Designing a minibinder for tRNA pseudouridine synthase D

The target is tRNA pseudouridine synthase D from Myxococcota.

Target sequence: MSWTPPKVRPRGRIKASPEDFVVDEIPLYDASGAGDHLYIHLRKRLRTTEEVVRDVSRALGVKPRDVGYAGLKDKVAVATQWISVPASHADPERDARARALAIDGVEILEVTRHNNKLRTGHLRANRFDLVVRDLPPGAAAEVTATLEEIGRRGAPNAFGTQRFGRDGRNADRARGWLSGSSQPPRDLRLKRLLFSAWQSAIFNAVLEARLTDGTWDVPQEGDVLKKEDSGGLFVCSDVQVDRERAKAGEVCPTGPIPGPKMTSPSGAVLELEERIAAPLMEGVDLSRAKGLGDGTRRPLRMRVEGLEVTPIGEHGDACRVRFVLPKGAYATEVVGLAVDLSIENSASSSESSGIQGDDPSDDERTEPR

Starting binder: MIFDGLGEDILEEFKELAKDYIEKNKIEVDEDIDTDEVFDKFMKFLDEDGIFDVEENKDEIKVLFNLVIFELMD

The two are predicted to dock like this:
């Protein structure tokens, strides 16, 4: 049975307090227990990862640049994460000092060792435990029903609005230069970002078309499918088998990230992608994008692991939402499928939320947008 | 929220953009750096073409910028 997230959603609020936004980093690997780096598992509250790095490095007598971390965690949150600090085996006093750290807003949970510095991107996932408040009375039931469908089916895997710039024009800027109408930015990283915005706009357009026709999570003949366990791509030729595999979470339909090595679908799926992409492809010469990206297939859905929703309060006006997302994925993009979100600015003081702007762009805003 | 808006796969791109900015403008990163002044100039650089929504993401960009300063400080 086809289902698509609702376009009209009740208003609700997250991050009313740091305790309403709990994040636990899931590491890519377990520390071995030996090696020249301390691995420190910590919980922080109302602290940025940068502030933690500064305070830990000062307390342990290392340079901040030598402190490793896998990712940044929100300030207006209660968050756990690992960091690493260089420490010779001949200095067991540093282990003891690490266990005894007394840093404001930081609790040390575990100290161990590993043989390399923790690097950006060295996490598997983040576990979220959020509270949504200020729903209309009784709306928690509707929010729960939507999120339970997302737990079963996954979330639409759209790119968020931040990729498209302040005026929403980044994809058009890239198309201008890809078509020879304008010059690219001289800065290579800005050039890559604009190209990425163009690729992302094509993907989002195809995803929207497949949401509208209810096929975003239902394999079609000629679809390029992605295996969840290996990441391998193959073309759907046995629709009955592959639809059951998709329901079981084993495979996922994909959309285009255009580039010279992108695997193409066939048949009606190819025809759909070409029709939807045509306005953004007009005049484009991909030889102008040499070295910016080979293209790929992006899954149309993102699995939302372990989704649990618990209504709270006596009036159906709040709920607790727990789930696991892979690195690079956003909690508000999941909850935002069921709730028209706002983020509480607690006060005009520096303790308030100004640290996590949004991105999605969507968050503190009123939502006729 | 940069963590909600710019996935962790983009963090490295922003850090490298800040490093490139510091190198191109020959900014000395030492104990005497006026980090706020350099950050304000970097924000103007990011804002010039509308590619980023710098005001909505200012705090997150500042966190990344400060981490870059940490990496470059000797």
């Amino acid at each position: 049975m086809s289902w698509t997230p609702p376009k009209v959603r009740p208003r609700g609020r997250i991050k009313a307090s740091p305790e309403d936004f709990v994040v636990d980093e899931i590491p890519l690997y377990d520390a071995s227990g030996a090696g020249d780096h301390l691995y420190i598992h910590l919980r922080k509250r109302l602290r940025t990862t940068e502030e933690v790095v500064r305070d830990v490095s000062r307390a342990l007598g290392v340079k901040p640049r030598d402190v490793g971390y896998a990712g940044l965690k929100d300030k207006v949150a209660v968050a756990t994460q690992w960091i690493s600090v260089p420490a010779s085996h001949a200095d067991p006093e540093r282990d003891a000092r690490a266990r005894a750290l007394a840093i404001d807003g930081v609790e040390i949970l575990e100290v161990t060792r590993h043989n390399n510095k923790l690097r950006t991107g060295h996490l598997r996932a983040n576990r979220f435990d959020l509270v949504v408040r200020d729903l209309p009375p009784g709306a928690a039931a509707e929010v729960t029903a939507t999120l339970e469908e997302i737990g079963r089916r996954g979330a639409p895997n759209a790119f968020g609005t931040q990729r498209f710039g302040r005026d929403g024009r980044n994809a058009d800027r890239a198309r201008g230069w890809l078509s020879g109408s304008s010059q690219p930015p001289r800065d290579l990283r800005l050039k890559r970002l604009l190209f990425s915005a163009w690729q992302s706009a094509i993907f989002n357009a195809v995803l929207e078309a497949r949401l509208t026709d209810g096929t975003w999570d239902v394999p079609q003949e000629g679809d390029v499918l992605k295996k969840e366990d290996s990441g391998g791509l193959f073309v759907c030729s046995d629709v009955q088998v592959d639809r059951e595999r998709a329901k079981a979470g084993e495979v996922c339909p994909t959309g285009p990230i255009p580039g010279p090595k992108m695997t193409s679908p066939s048949g009606a799926v190819l025809e759909l992608e070409e029709r939807i992409a045509a306005p953004l492809m007009e005049g484009v010469d991909l030889s102008r994008a040499k070295g910016l990206g080979d293209g790929t297939r992006r899954p149309l859905r993102m699995r939302v692991e372990g989704l649990e929703v618990t209504p709270i309060g006596e009036h159906g006006d709040a709920c607790r939402v727990r789930f696991v997302l892979p690195k690079g994925a956003y909690a508000t993009e999941v909850v935002g499928l069921a709730v028209d979100l706002s983020i509480e600015n607690s006060a005009s003081s520096s303790e308030s939320s100004g640290i996590q702007g949004d991105d999605p762009s969507d968050d503190e805003r009123t939502e006729p947008r | 929220m940069i963590f909600d808006g710019l996935g962790e796969d983009i963090l490295e791109e922003f850090k490298e953009l800040a490093k490139d900015y510091i190198e191109k403008n020959k900014i000395e990163v030492d104990e005497d750096i006026d980090t706020d002044e350099v950050f304000d100039k970097f924000m103007k650089f990011l804002d010039e073409d509308g590619i980023f929504d710098v005001e909505e993401n200012k705090d997150e960009i500042k966190v990344l910028f400060n981490l870059v300063i940490f990496e470059l400080m000797d």

All structures and effects described here come from computational prediction, not measurement.

1. Problem: What happens when the binder takes Phe3 to Ile, Glu12 to Asn and Phe70 to Tyr? Solution: The edits are predicted to be tolerated, with little change, and the parent sequence stays. Tyr70 keeps most of the old ring's contacts and adds a hydrogen bond to target Glu50, while Ile3 leaves target Leu72. Gains and losses may cancel.

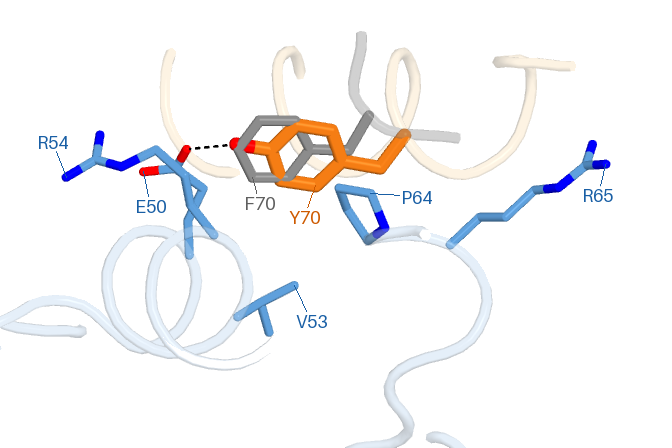
Phe70 to Tyr near target Glu50, Val53 and Pro64, with the old side chain gray, the new one orange and target residues blue. In every panel, a dashed line is a polar contact in that particular model; the description keeps to bonds found in a majority of the models.

2. Problem: How does the binder fare with Glu8 to Trp, Phe45 to Leu and Phe70 to Trp? Solution: Computed binding goes down sharply. Trp8, in the first helix, trades target Leu123 for Thr120 and Arg365, and Leu45 loses a marginal contact. Trp70 keeps the same partners, so the contacts reveal no clear culprit.

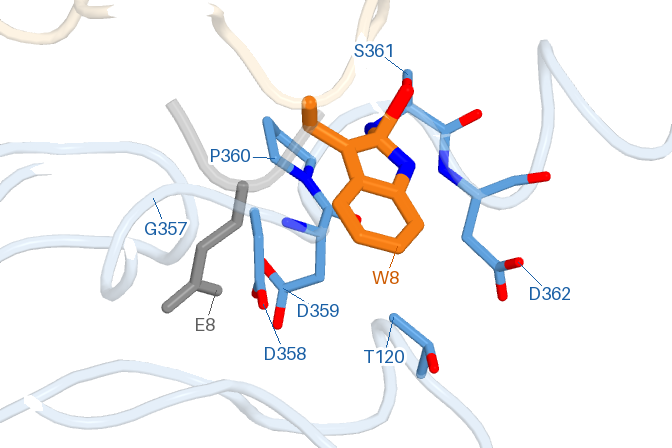
Glu8 to Trp near target Thr120 and Gly357 through Asp362.

3. Problem: What about Phe3 to Ile, Leu6 to Glu, Gly7 to Ser and Asp59 to Ala in the binder? Solution: The calculation strongly disfavors this variant. Residue 3 leaves target Leu72, and residues 6 and 7 lose their backbone hydrogen bonds to target Tyr330. New contacts with target Phe159 and Gly328 apparently fail to compensate.

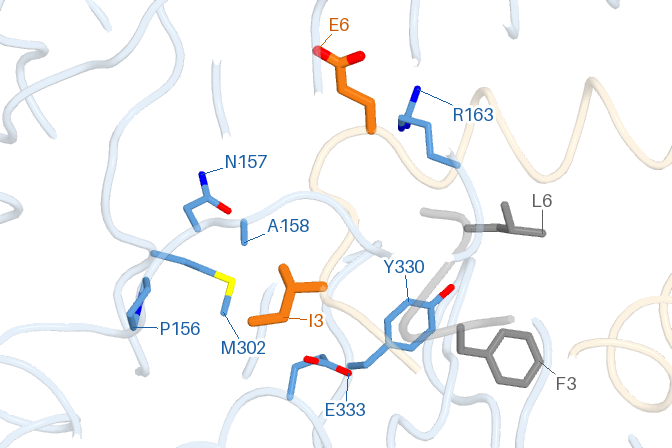
Phe3 to Ile and Leu6 to Glu near target Asn157, Met302 and Tyr330, with the old binder overlaid on the new pose.

4. Problem: What follows from the binder edits Phe3 to Leu, Lys26 to Gly, Gly50 to Glu and Glu60 to Met? Solution: Predicted affinity is lower. Glu50 forms a salt bridge with target Arg173 but gives up glycine's backbone hydrogen bond to Arg166, possibly a poor trade. Leu3 only grazes the target, and positions 26 and 60 remain uninvolved.

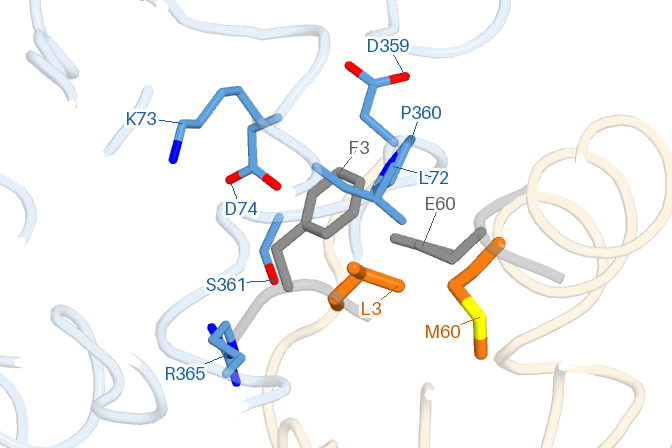
Phe3 to Leu and Glu60 to Met, with target Leu72, Lys73 and Asp74.

5. Problem: How do Glu13 to Val and Ile51 to Val affect the binder? Solution: They are predicted to be advantageous and enter the parent sequence. Val13, in the first helix, swaps salt bridges with target Arg189 and Arg192 for nonpolar contact with Arg189 and Leu193, which may suit this partly greasy surface. Val51 keeps target Asn170 and Leu194 but loses Leu190. The binder also repositions, so neither edit earns sole credit.

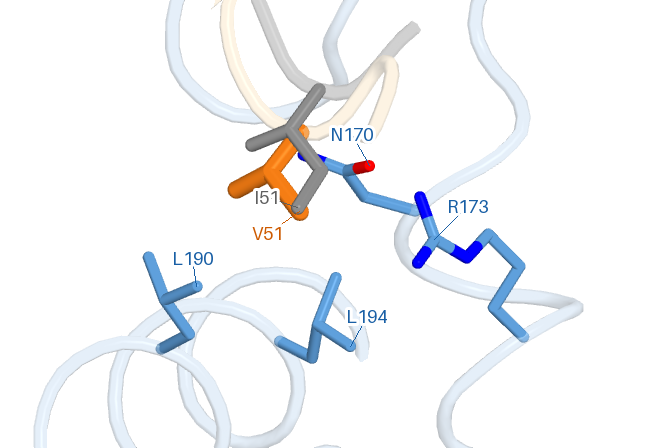
Ile51 to Val among target Asn170, Arg173, Leu190 and Leu194.

6. Problem: What do Phe3 to Gln and Leu6 to Arg do in the binder's N-terminal loop? Solution: The pair is expected to hurt. In this parent sequence, Phe3 nestles among target Met302, Leu325, Ala329 and Val334. Polar Gln3 abandons that hydrophobic patch, a loss that may outweigh Arg6's new backbone hydrogen bond to target Arg163.

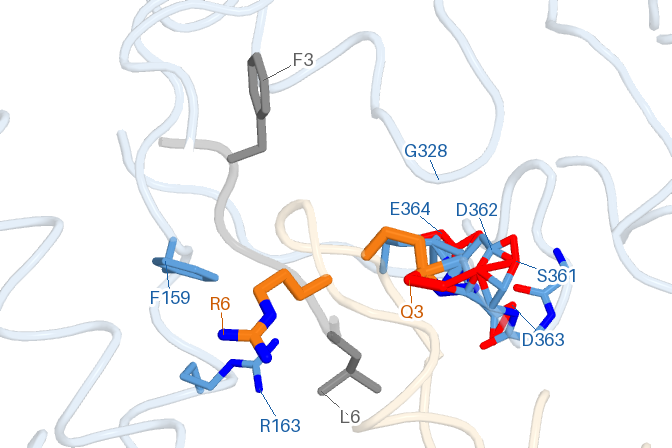
Phe3 to Gln and Leu6 to Arg near target Phe159, Arg163 and Gly328, with the old binder overlaid on the new pose.

7. Problem: And if the binder receives Ile2 to Pro, Gly7 to Pro and Ile10 to Tyr? Solution: Computed binding goes up, and all three are carried forward. Pro2 surrenders isoleucine's contacts, but Pro7 settles against target Gln162 and Arg163 and may stiffen the loop. Tyr10 retains contact with target Arg163, reaches Leu193, and makes hydrogen bonds that isoleucine's side chain cannot, to Asn170 and the Arg163 backbone.

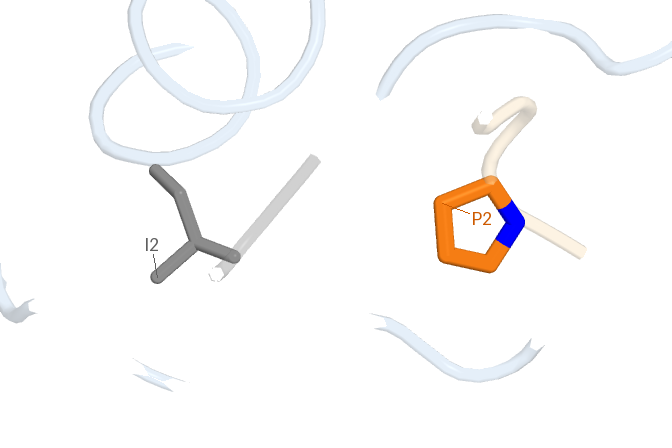
Ile2 to Pro, with the old binder overlaid on the new pose and no target residue near enough to draw.

8. Problem: What comes of Leu6 to Met and Phe70 to Met in the binder? Solution: Predicted affinity is essentially unchanged, and neither edit is kept. Met6 exchanges contact with target Gln162 for a backbone hydrogen bond to Tyr330. Met70, in the third helix, covers the same target patch as phenylalanine, suggesting that a ring is optional.

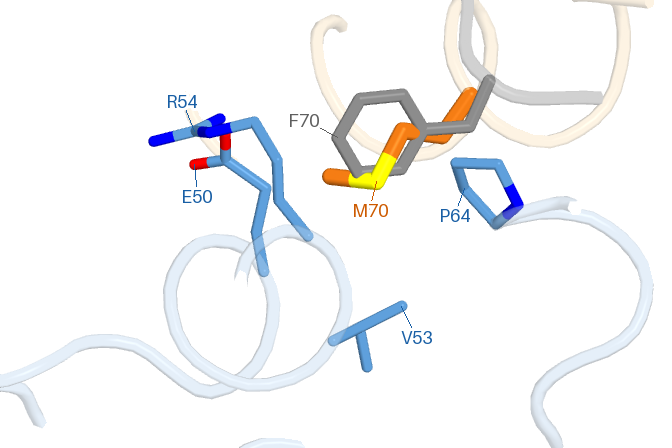
Phe70 to Met against target Glu50, Val53, Arg54 and Pro64.

9. Problem: How does the binder respond to Glu8 to Gln and Asp9 to Gln? Solution: The variant is disfavored by the calculation. Glu8 had no lasting partner, whereas Asp9 formed a salt bridge with target Arg163. Neutral Gln9 hydrogen-bonds to target Ser196 instead, probably a weaker substitute.

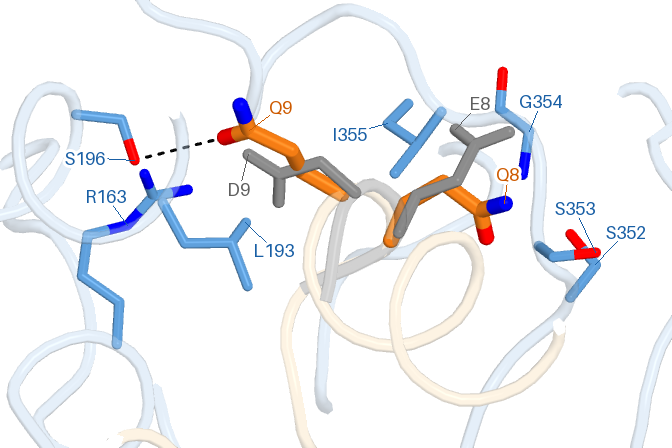
Asp9 to Gln and Glu8 to Gln near target Arg163, Leu193 and Ser196.

10. Problem: What results from Phe3 to Leu, Asp4 to Glu, Gly5 to Pro and Asp49 to Thr in the binder? Solution: The set is expected to help and joins the parent sequence. Phe3 had become loosely attached, but Leu3 lies against target Leu341, Ser342 and Ile343, with a backbone hydrogen bond to Thr332. Glu4 hydrogen-bonds to the target backbone at Thr161 and Gln162, and Pro5 rests on target Tyr330. Thr49 trades a salt bridge with target Arg173 for contact with Leu190. Leu3 also appeared in variant 4, so its value may depend on the surrounding loop.

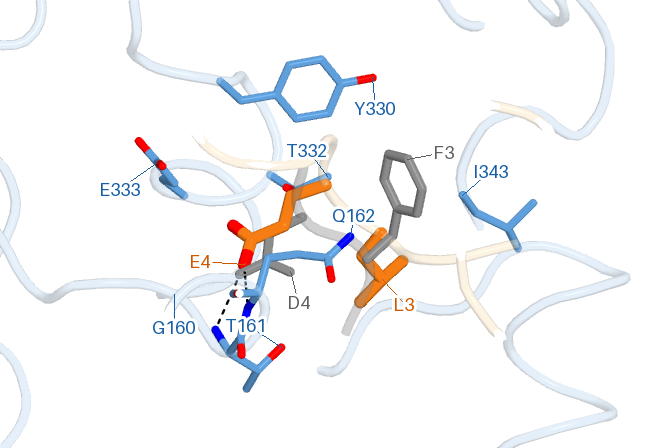
Asp4 to Glu and Phe3 to Leu beside target Thr161, Gln162, Thr332 and Ile343.

11. Problem: What is the effect of Tyr10 to Asp and Val13 to Ala on the binder? Solution: They are predicted to be severely damaging. The binder adopts a different pose, and Asp10 reaches target Ser196 but lacks tyrosine's hydrogen bonds to Arg163 and Asn170. Ala13 keeps its partners, making the lost tyrosine the likelier cause.

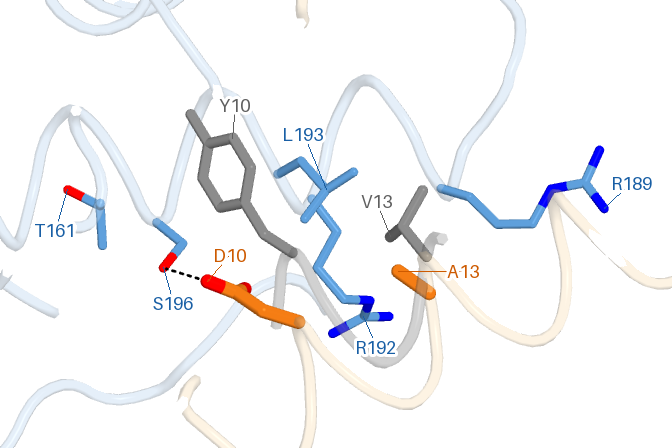
Tyr10 to Asp and Val13 to Ala near target Arg189, Leu193 and Ser196, with the old binder overlaid on the new pose.

12. Problem: Where do Asp9 to Lys, Val13 to Glu, Asp53 to Glu and Asp74 to Ala leave the binder? Solution: Predicted affinity is far lower. Lys9 loses the salt bridge to target Arg163, which may now repel it, and Ala74 loses those to target Lys63 and Arg65. Glu13 and Glu53 pair with target Arg192 and Arg166, respectively, but valine's nonpolar contacts are gone.

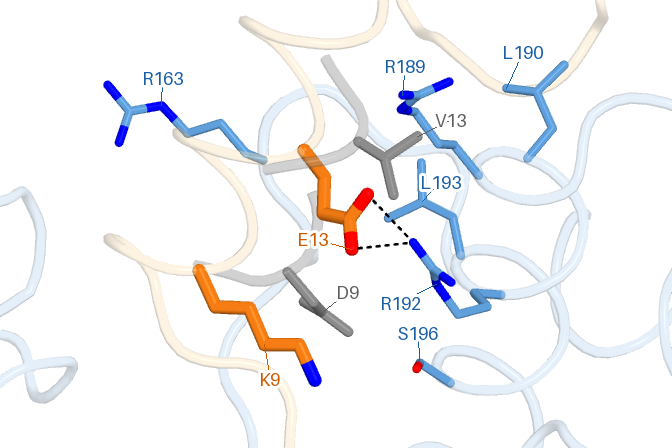
Val13 to Glu and Asp9 to Lys near target Arg163, Arg192 and Leu193.

13. Problem: How do the binder edits Met1 to Tyr and Pro7 to Ile play out? Solution: Computed binding drops steeply. Tyr1 moves from target Ile343 to Thr332, and Ile7 from target Gln162 and Arg163 to Tyr330. Binder Leu3 also loses contacts, suggesting that the whole loop is unseated.

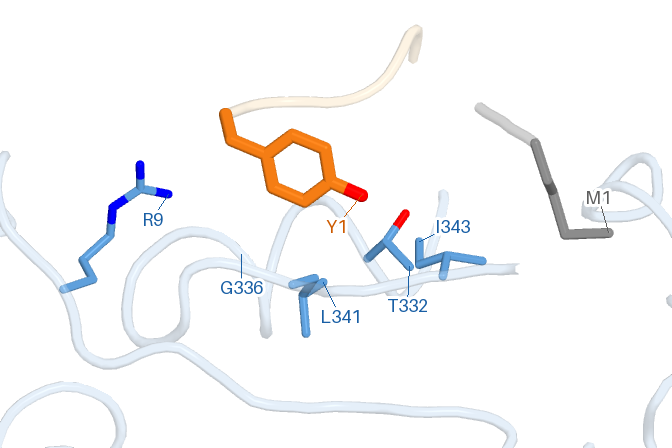
Met1 to Tyr near target Thr332, Leu341 and Ile343, with the old binder overlaid on the new pose.

14. Problem: What if the binder carries Pro5 to Ile, Val13 to Leu, Glu16 to Asp and Phe70 to His? Solution: This combination is expected to hurt badly. Ile5 still meets target Tyr330, but Leu13 loses target Leu193, and the shorter Asp16 loses the salt bridge to Arg189. His70 gains a hydrogen bond to target Glu50 while leaving Val53. Several losses may add up.

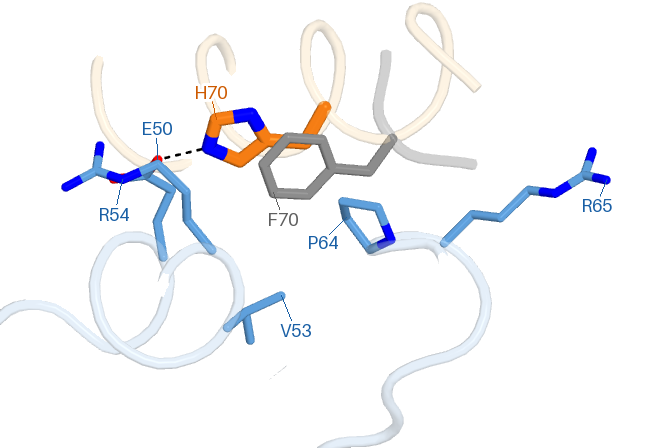
Phe70 to His near target Glu50, Val53, Arg54 and Pro64.

15. Problem: What do Pro7 to Leu and Leu67 to Met mean for the binder? Solution: They are heavily disfavored by the calculation. Leu7 finds no lasting partner, and Met67 keeps target Leu72 but loses Glu50 and Tyr69. Binder Leu3 slips as in variant 13, hinting that Pro7 holds the loop in place.

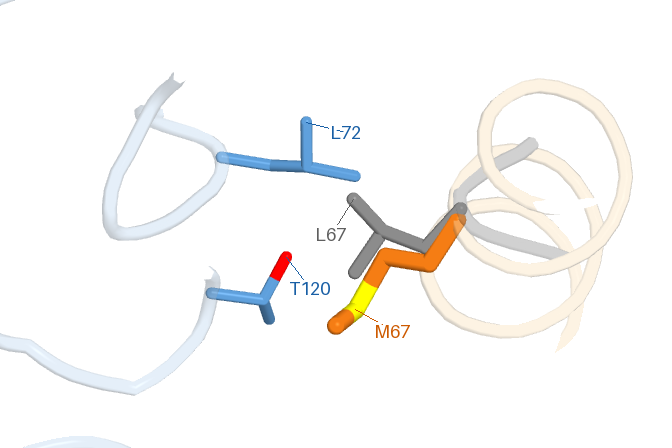
Leu67 to Met near target Leu72 and Thr120, with the old binder overlaid on the new pose.

The best design is variant 10, which includes the edits from variants 5 and 7. Its predicted binding is far better than the starting binder's, and its interface is modelled with confidence.

Final binder: MPLEPLPEDYLEVFKELAKDYIEKNKIEVDEDIDTDEVFDKFMKFLDETGVFDVEENKDEIKVLFNLVIFELMD

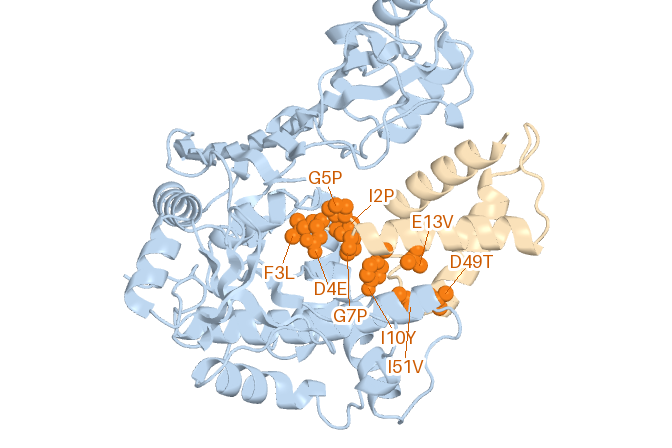
The final complex, with the target pale blue, the binder pale orange and side chains that differ from the start as orange spheres.

The predictions favor a well-seated N-terminal loop on the binder: hydrophobic Leu3 against target Leu341 through Ile343, Glu4 hydrogen-bonding around target Gln162, and prolines at 5 and 7. In the first helix, they favor Tyr10 bridging target Arg163 and Asn170, with compact, nonpolar Val13 against target Leu193, which binder Val51 and Phe52 also cover. Acidic binder residues meet the target's positive charges: Asp9 with Arg163, Glu16 and Asp20 with Arg189, Asp47 with Arg166, and Asp74 with Lys63 and Arg65. In the third helix, Leu67 contacts target Tyr69 and Leu72, while position 70 accepts Phe, Tyr or Met.

The calculations argue against replacing binder Pro7 or Tyr10, removing Asp9's charge, shortening Glu16 or making position 13 acidic. Because every variant combines edits, these single-position preferences remain inferences.